Q: An arginine sits in a loop of our target, a PilZ domain-containing protein from Cohaesibacter, at a site rich in prolines and other nonpolar residues. The target reads: MEEQQERRQDQRHRVFKGGKLFFRGFMVSTDCIIRNEAGSGMQLEVDPETILPPTLSLLDRKAGLLSKVRIVWRKGRRMGVATEGAPEDVRTTTQPHISNLMPLLRC

The starting antibody Fv, numbered sequentially along each chain, reads: VH: QVQLVQSGAEVKKPGASVKVSCKASGYNFTRSTIVWVRQAPGQGLEWMGDLIIKLNLAFYSENFKGRVTMTRDTSTSTVYMELSSLRSEDTAVYYCARRGASVDGLDHWGQGTLVTVSS VL: DIQMTQSPSSLSASVGDRVTITCQASQDNKLWFSWYQQKPGKAPKLLIYYLDKLEDGVPSRFSGSGSGQDYTLTISSLQPEDFATYYCLQFGDTTLTFGQGTKLEIK

This is the structural model for those sequences.
């Protein structure tokens, strides 16, 4: 209950979207599922055995949006993240390591 | 029983290199990250770097970048740490430790390897 | 980089005392905070992980707490086997940082 308090600031919208998390300078990635979205954060599903740092980059594969996120709580396969700053559109970015993510997008 | 067994003590001269081994057993070696930590005599613990075993991908502390290399041999479940261009201040006990998958901490440690650098 | 300040550097106490050791980190990564005990000639031993979770086999007199940048290890009733050096550790996005250590001695 308490671990979900912070992610319930906004109205939750249930989704099931494919995502990918990047860390260690985009050198390491793991798949995830975006389950819920709100203006201030998201709930994700991730392999509970994956060691994750406090801050990650999250790719929404359908929207083509890359967001910096901070892990707020983690329990089993579920975790809550808060977004930090505005998302970046991987299709229009001038940064090569981000534009290289375009093959991971879904139509 | 998770075990990390390290190679024996070494005596080296300045300018040489040392390669310390860390043999893992009792768990799925490829699903782990191995962290190297050293401790100079009478001093605290100092992180040197870590290796994601499955990816064979190492990340190094800036204090050691350029002098340290971490590798693994999955056929023997062994991780290696090599430190080059040794100086007297590199005299320390060198530890390998596992960063646990279900426990985000250094949950198992090797016994330590004393490396002495002297002329 | 995480800057970490552990205090005190040494502490004398009697069996049965309540002991408090603190670490101040420059980052709020409380879910990536852990405590270790080291006895002379031996490798460190994990006591507390994930801020406040006891590792298996660690006596319940040990507890961890903290928020923001301030973290505390407490021993509620000191025992003879607790005289050792204690270290905090915080994982960052790309680095690991130990506190300087606290040597706990018999008064």
């Amino acid at each position: 209950m308490e671990e979900q308090q912070e992610r319930r600031q906004d109205q939750r919208h249930r989704v099931f979207k494919g995502g990918k998390l990047f860390f260690r300078g985009f050198m390491v990635s793991t798949d995830c599922i975006i389950r819920n979205e709100a203006g201030s954060g998201m709930q994700l599903e991730v392999d509970p055995e994956t060691i994750l740092p406090p801050t990650l980059s999250l790719l929404d594969r359908k929207a083509g949006l890359l967001s910096k996120v901070r892990i707020v709580w983690r329990k089993g396969r579920r975790m809550g993240v808060a977004t930090e700053g505005a998302p970046e559109d991987v299709r229009t970015t001038t940064q090569p390591h981000i534009s290289n993510l375009m093959p991971l997008l879904r139509c | 029983q998770v075990q990390l067994v390290q190679s024996g003590a070494e005596v080296k001269k300045p300018g040489a290199s040392v390669k310390v081994s860390c043999k893992a057993s009792g768990y799925n070696f490829t699903r782990s990250t191995i962290v190297w930590v050293r401790q100079a005599p009478g001093q605290g613990l100092e992180w040197m770097g870590d290796l994601i075993i499955k990816l064979n991908l190492a990340f190094y502390s800036e204090n050691f970048k350029g002098r340290v290399t971490m590798t693994r041999d999955t056929s023997t479940s062994t991780v290696y740490m090599e430190l080059s261009s040794l100086r007297s201040e590199d005299t320390a006990v060198y530890y390998c430790a596992r960063r646990g998958a279900s426990v985000d901490g250094l949950d198992h440690w090797g016994q330590g390897t004393l490396v002495t650098v002297s002329s | 980089d995480i800057q970490m300040t552990q205090s005190p550097s040494s502490l004398s106490a009697s069996v049965g005392d309540r002991v408090t050791i603190t670490c101040q980190a420059s980052q709020d990564n409380k879910l990536w905070f852990s405590w270790y005990q080291q006895k002379p000639g031996k490798a460190p031993k994990l006591l507390i992980y994930y801020l406040d979770k006891l590792e298996d086999g660690v006596p319940s007199r040990f507890s961890g707490s903290g928020s923001g940048q301030d973290y505390t290890l407490t021993i509620s009733s000191l025992q003879p086997e607790d005289f050792a050096t204690y270290y905090c550790l915080q994982f960052g996005d790309t680095t690991l940082t130990f506190g300087q250590g606290t040597k706990l001695e018999i008064k």

How do they meet?

A: That arginine, target Arg24, pairs with heavy Asp50, while heavy Arg31 pairs with target Glu49 and light Trp32 rests against target Pro53 and Pro54. All structures and outcomes here are computed, with no measurements behind them.

Q: The first candidate combines heavy A101I with light Y50T, G92L and D93Y. Heavy Ala101 touches target Glu49, light Gly92 grazes those prolines, and light Tyr50 and Asp93 hydrogen-bond to the target backbone at Arg74 and Thr55, respectively. Which way would binding move?

A: Sharply downward, most likely. No reliable pose emerges. Lost hydrogen bonds or crowding could be responsible.

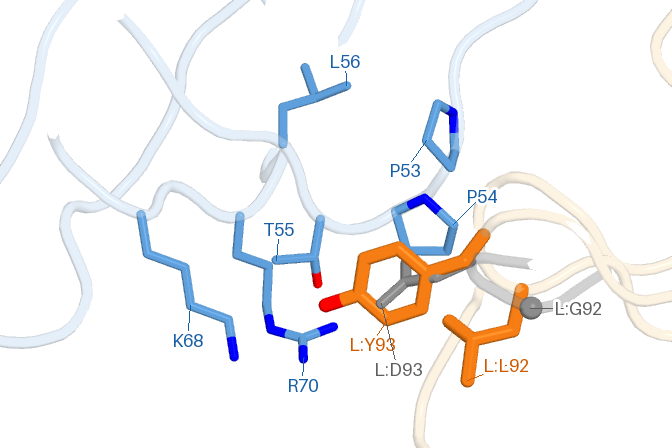
Light D93Y and G92L are overlaid on the earlier pose near target Pro53, Pro54 and Thr55, with old side chains gray, new ones orange and target residues blue. Only one of the repeated predictions is pictured each time, with dashes for its possible hydrogen bonds; the text follows the consensus of the predictions, so the two can differ.

Q: Take heavy F59Y and G100L with light W32A and D93Y. Heavy Phe59 lies against target Arg24, Met27 and Val28, and heavy Gly100 brushes target Ile51. Besides covering the prolines, light Trp32 bonds to target Leu52's backbone. Does this candidate bind less well?

A: Yes, far less well, by prediction, and its placement is uncertain. Removing the broad tryptophan ring is a plausible cause, though not an isolated one.

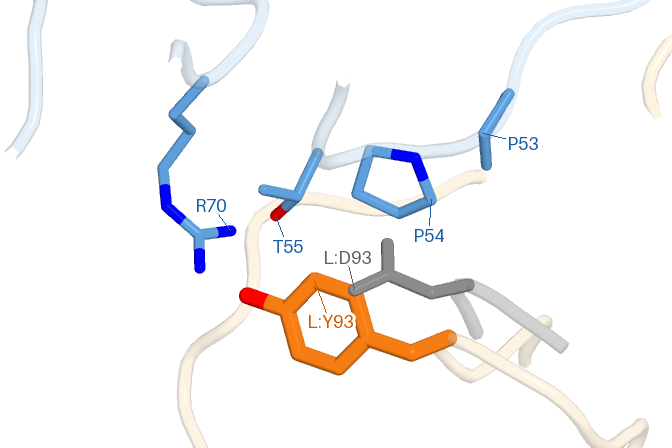
Light D93Y is overlaid on the earlier pose near target Pro53, Pro54 and Thr55.

Q: Say we combine heavy G100V and A101G with light L31G and G92F. Light Leu31 only skims target Val72 and Trp73. Gain, loss or no real change?

A: A large predicted loss, with no dependable pose. New glycines may loosen the loops, or the phenylalanine may crowd the target prolines.

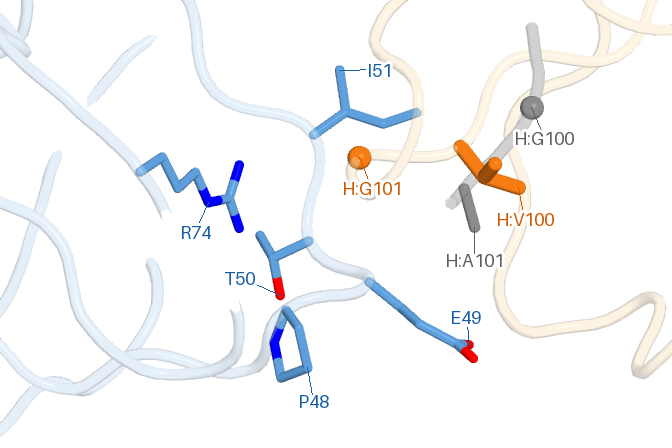
Heavy A101G and G100V appear with target Glu49 and Ile51.

Q: Heavy Thr33 scarcely reaches target Ile51. With T33N alone, where would binding go?

A: Upward, most likely, making this the current lead. Heavy Asn33 now sits against target Ile51, perhaps because its side chain reaches farther.

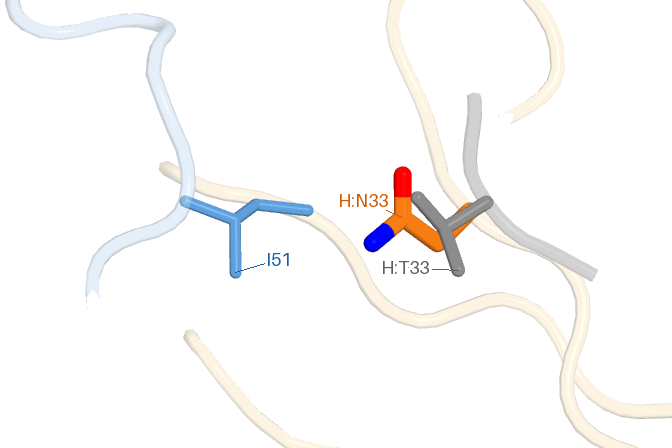
Heavy T33N appears beside target Ile51.

Q: Consider heavy R31S, N33T and D104N with light G92Y. Heavy Arg31 and Asn33 hold target Glu49 and Ile51, while heavy Asp104 grazes target Leu52. Is binding weaker than the current lead's?

A: Yes, much weaker in the model. The salt bridge goes, the contact with target Ile51 fades, and heavy Arg99 lies near the similarly charged target Arg24. Each may contribute.

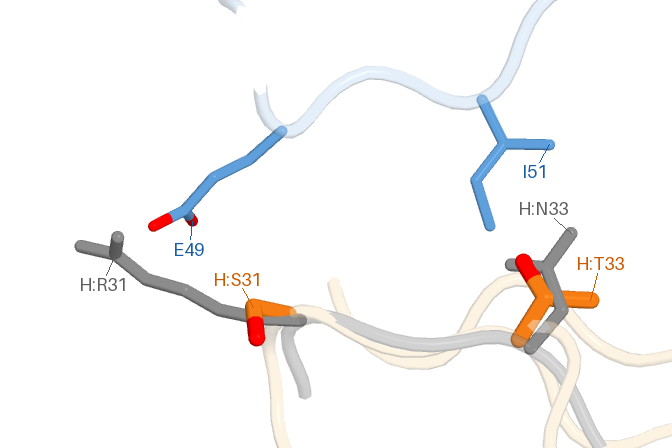
Heavy R31S and N33T are shown with target Glu49 and Ile51.

Q: Suppose we introduce heavy N33S, F59V and A101P with light D28T. Heavy Ala101 now touches target Glu49 and Ile51, and light Asp28 brushes target Arg70. Gain, loss or neither?

A: A steep predicted loss, without a settled pose. Shortening two contacting side chains may leave gaps, and proline could distort CDR-H3.

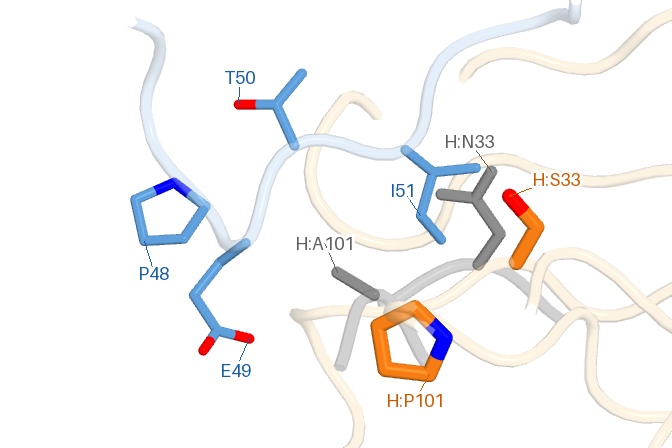
Heavy A101P and N33S appear near target Glu49 and Ile51.

Q: Heavy Arg99, in CDR-H3, leans on target Ile51. If the current lead acquires R99G, which way does binding move?

A: Far downward, most likely, and the complex cannot be placed reliably. Glycine removes the long side chain's packing and may make the loop too flexible.

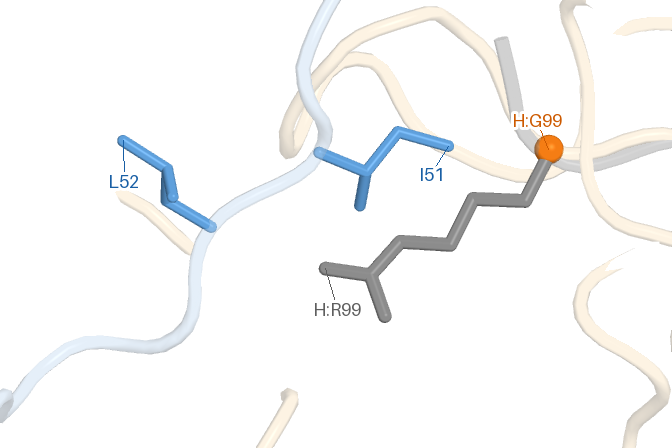
Heavy R99G is overlaid on the earlier pose beside target Ile51 and Leu52.

Q: Heavy Asp104 has only that faint contact with target Leu52. Does a D104R candidate bind less well?

A: Yes, it is expected to. The arginine finds no lasting target contact. Reversing a charge may disturb CDR-H3, but the contacts explain little.

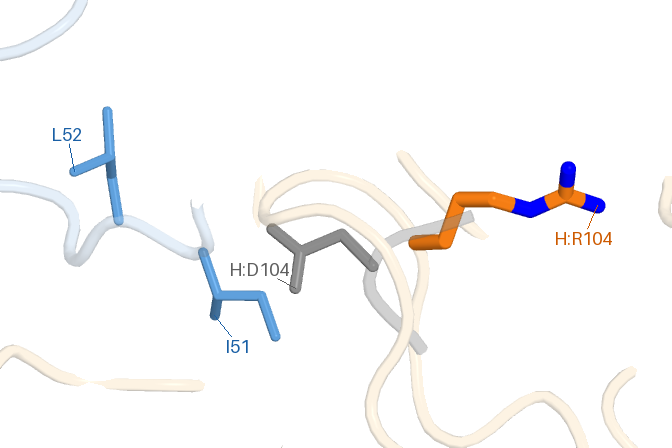
Heavy D104R is shown with target Ile51 and Leu52.

Q: Say we make heavy L57D, F59L and G100S with light D93Q. Heavy Leu57 skims target Met27 and Val28, and light Asp93 now bonds to both backbone and side chain of target Thr55. Gain, loss or no change?

A: A large computed loss. Heavy Asp57 gains a salt bridge to target Arg24, and light Gln93 keeps the bonds to target Thr55. However, heavy Leu59 loses target Met27 and Val28, and light Asn29 and Thr94 lose hydrogen bonds to target Arg70 and Arg24. Those losses may outweigh the new pairing.

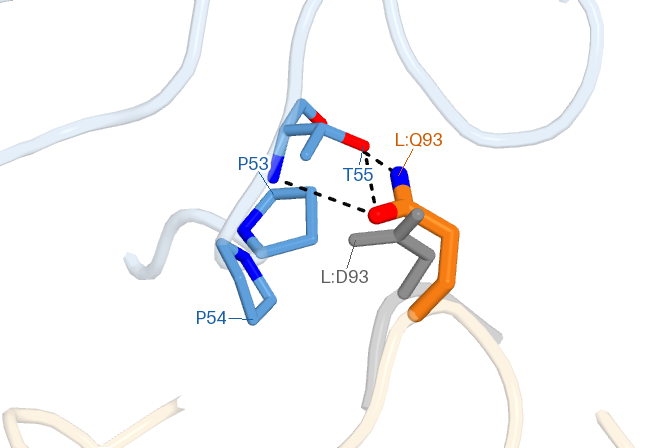
Light D93Q appears with target Pro53, Pro54 and Thr55.

Q: Heavy Ser32, in CDR-H1, has no consistent target contact. Where would S32A send binding?

A: Probably nowhere; the prediction stays about flat. Alanine makes no lasting contact either, and the swap is not kept.

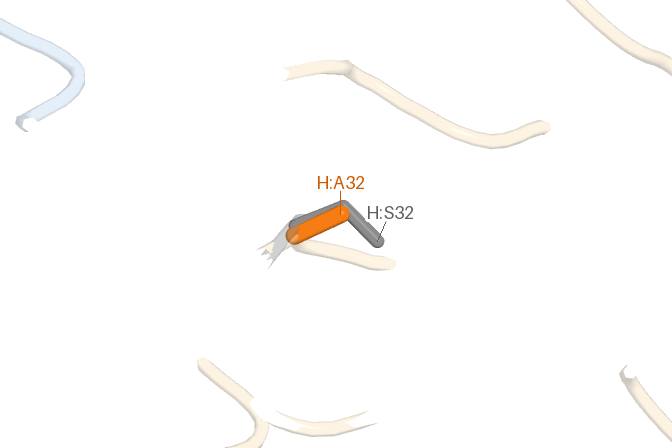
Heavy S32A is shown with no target residue close enough to draw.

Q: Heavy Asp50, in CDR-H2, forms a salt bridge with target Arg24. Does D50V weaken binding?

A: Yes, severely, by prediction, leaving no trustworthy pose. Valine cannot pair with arginine, which suggests that this bridge anchors the complex.

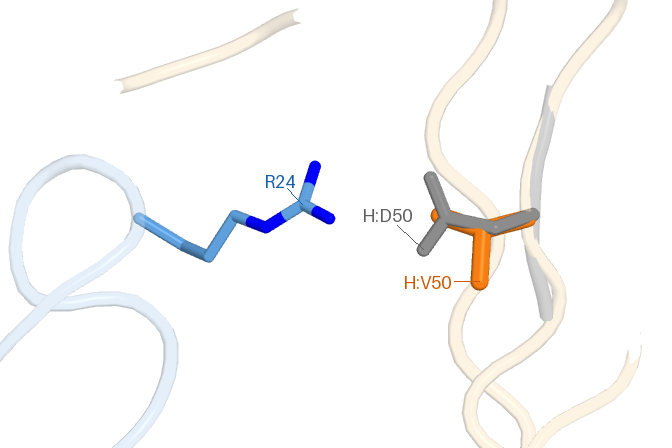
Heavy D50V is overlaid on the earlier pose beside target Arg24.

Q: Say we engineer light D93E, lengthening the CDR-L3 acid that bonds to target Thr55. Gain, loss or little change?

A: A large predicted loss. Those hydrogen bonds vanish, light Thr94 loses its bond to target Arg24, and heavy Arg99 sits near that arginine. The charge is unchanged, so geometry seems to matter. Length alone cannot explain it, since glutamine keeps the bonds to target Thr55 in the earlier combination.

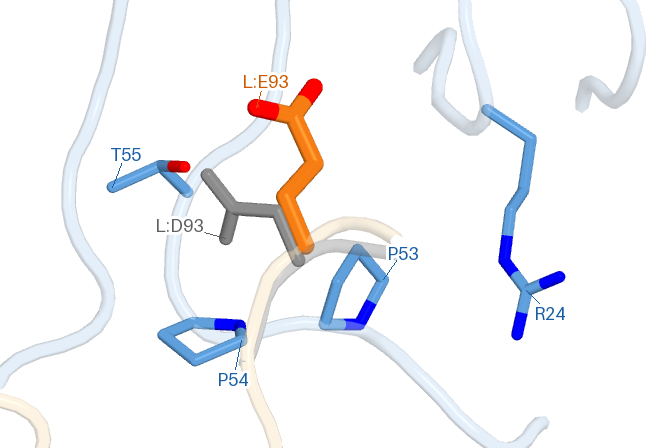
Light D93E appears with target Arg24, Pro53, Pro54 and Thr55.

Q: Now take heavy R31K and G100T with light L51A and T94D. Heavy Arg31 pairs with target Glu49, heavy Gly100 brushes target Ile51, light Leu51 has no stable contact, and light Thr94 bonds through its backbone to target Arg24. Which way would binding move?

A: Upward, most likely, and this becomes the current lead. Heavy Lys31 keeps the salt bridge, light Asp94 keeps the backbone bond, and light Asp93 gains contact with target Pro53. Heavy Thr100 and light Ala51 add no contacts. Extra negative charge near target Arg24 may help, but no single swap can take the credit.

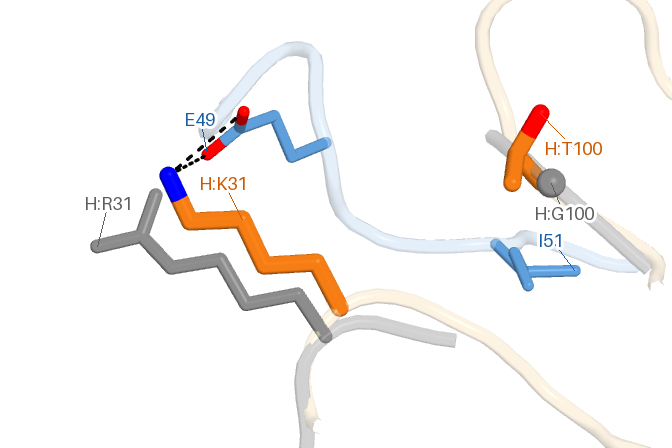
Heavy R31K and G100T are shown with target Glu49 and Ile51.

Q: In this lead, heavy Ser32 just reaches target Ile51. Does an S32A candidate bind less well here?

A: No, about as well, according to the model. The faint contact disappears, apparently at little cost, and the current lead keeps serine.

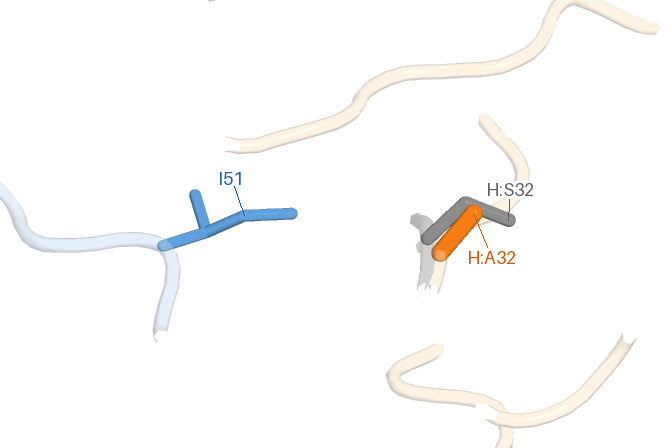
Heavy S32A appears near target Ile51.

Q: Suppose we add heavy K31H, F59Q and R99I with light G92A. Heavy Lys31 pairs with target Glu49, heavy Phe59 covers target Arg24 and Met27, heavy Arg99 meets target Ile51, and light Gly92 grazes the prolines. Gain, loss or neither?

A: A large predicted loss, with no convincing pose. Disturbing a salt bridge and two packing residues together may be too much.

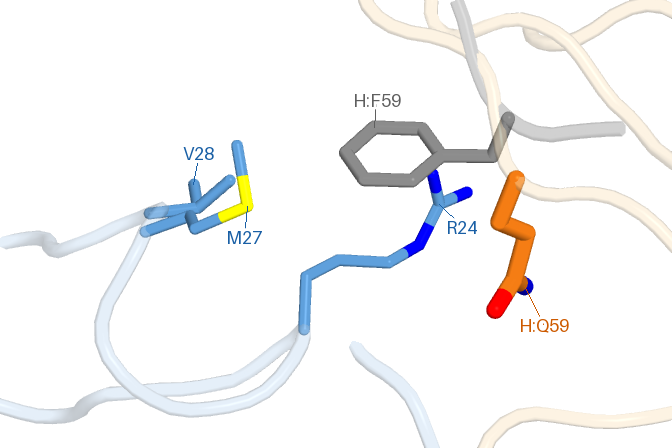
Heavy F59Q is shown with target Arg24, Met27 and Val28.

Q: Which design comes out best?

A: The one carrying heavy R31K, T33N and G100T with light L51A and T94D. Its interface is confidently modelled, and it is predicted to bind far better than the start: VH: QVQLVQSGAEVKKPGASVKVSCKASGYNFTKSNIVWVRQAPGQGLEWMGDLIIKLNLAFYSENFKGRVTMTRDTSTSTVYMELSSLRSEDTAVYYCARRTASVDGLDHWGQGTLVTVSS VL: DIQMTQSPSSLSASVGDRVTITCQASQDNKLWFSWYQQKPGKAPKLLIYYADKLEDGVPSRFSGSGSGQDYTLTISSLQPEDFATYYCLQFGDDTLTFGQGTKLEIK

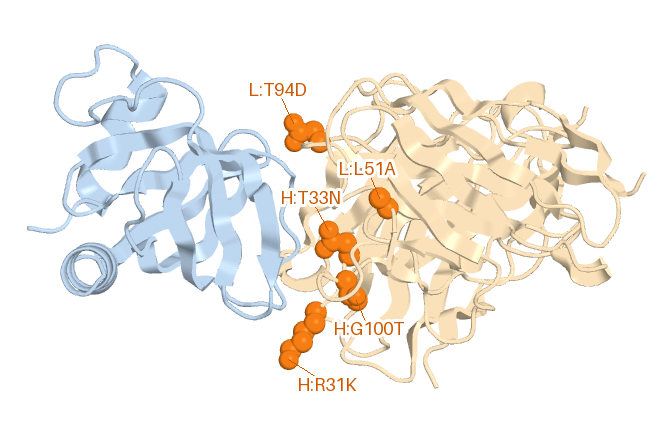
The final complex shows the target in pale blue, the binder in pale orange and side chains that differ from the start as orange spheres.

Q: So what does this target want from a binder?

A: The predictions favor complementary charges: aspartate at heavy 50 for target Arg24, and lysine or arginine at heavy 31 for target Glu49. They favor surrounding target Ile51 with heavy Asn33, Arg99 and Ala101, and meeting target Thr55 with light Asp93. Single swaps support the choices at heavy 33, 50 and 99 and light 93.

Aromatic rings at heavy 59 and light 32 appear to suit target Met27 and the prolines, and light 92 seems best left as glycine, though that evidence comes only from combined swaps. The predictions argue against stripping the acid from heavy 50, cutting back heavy 99, placing arginine at heavy 104, or treating glutamate as a substitute for aspartate at light 93.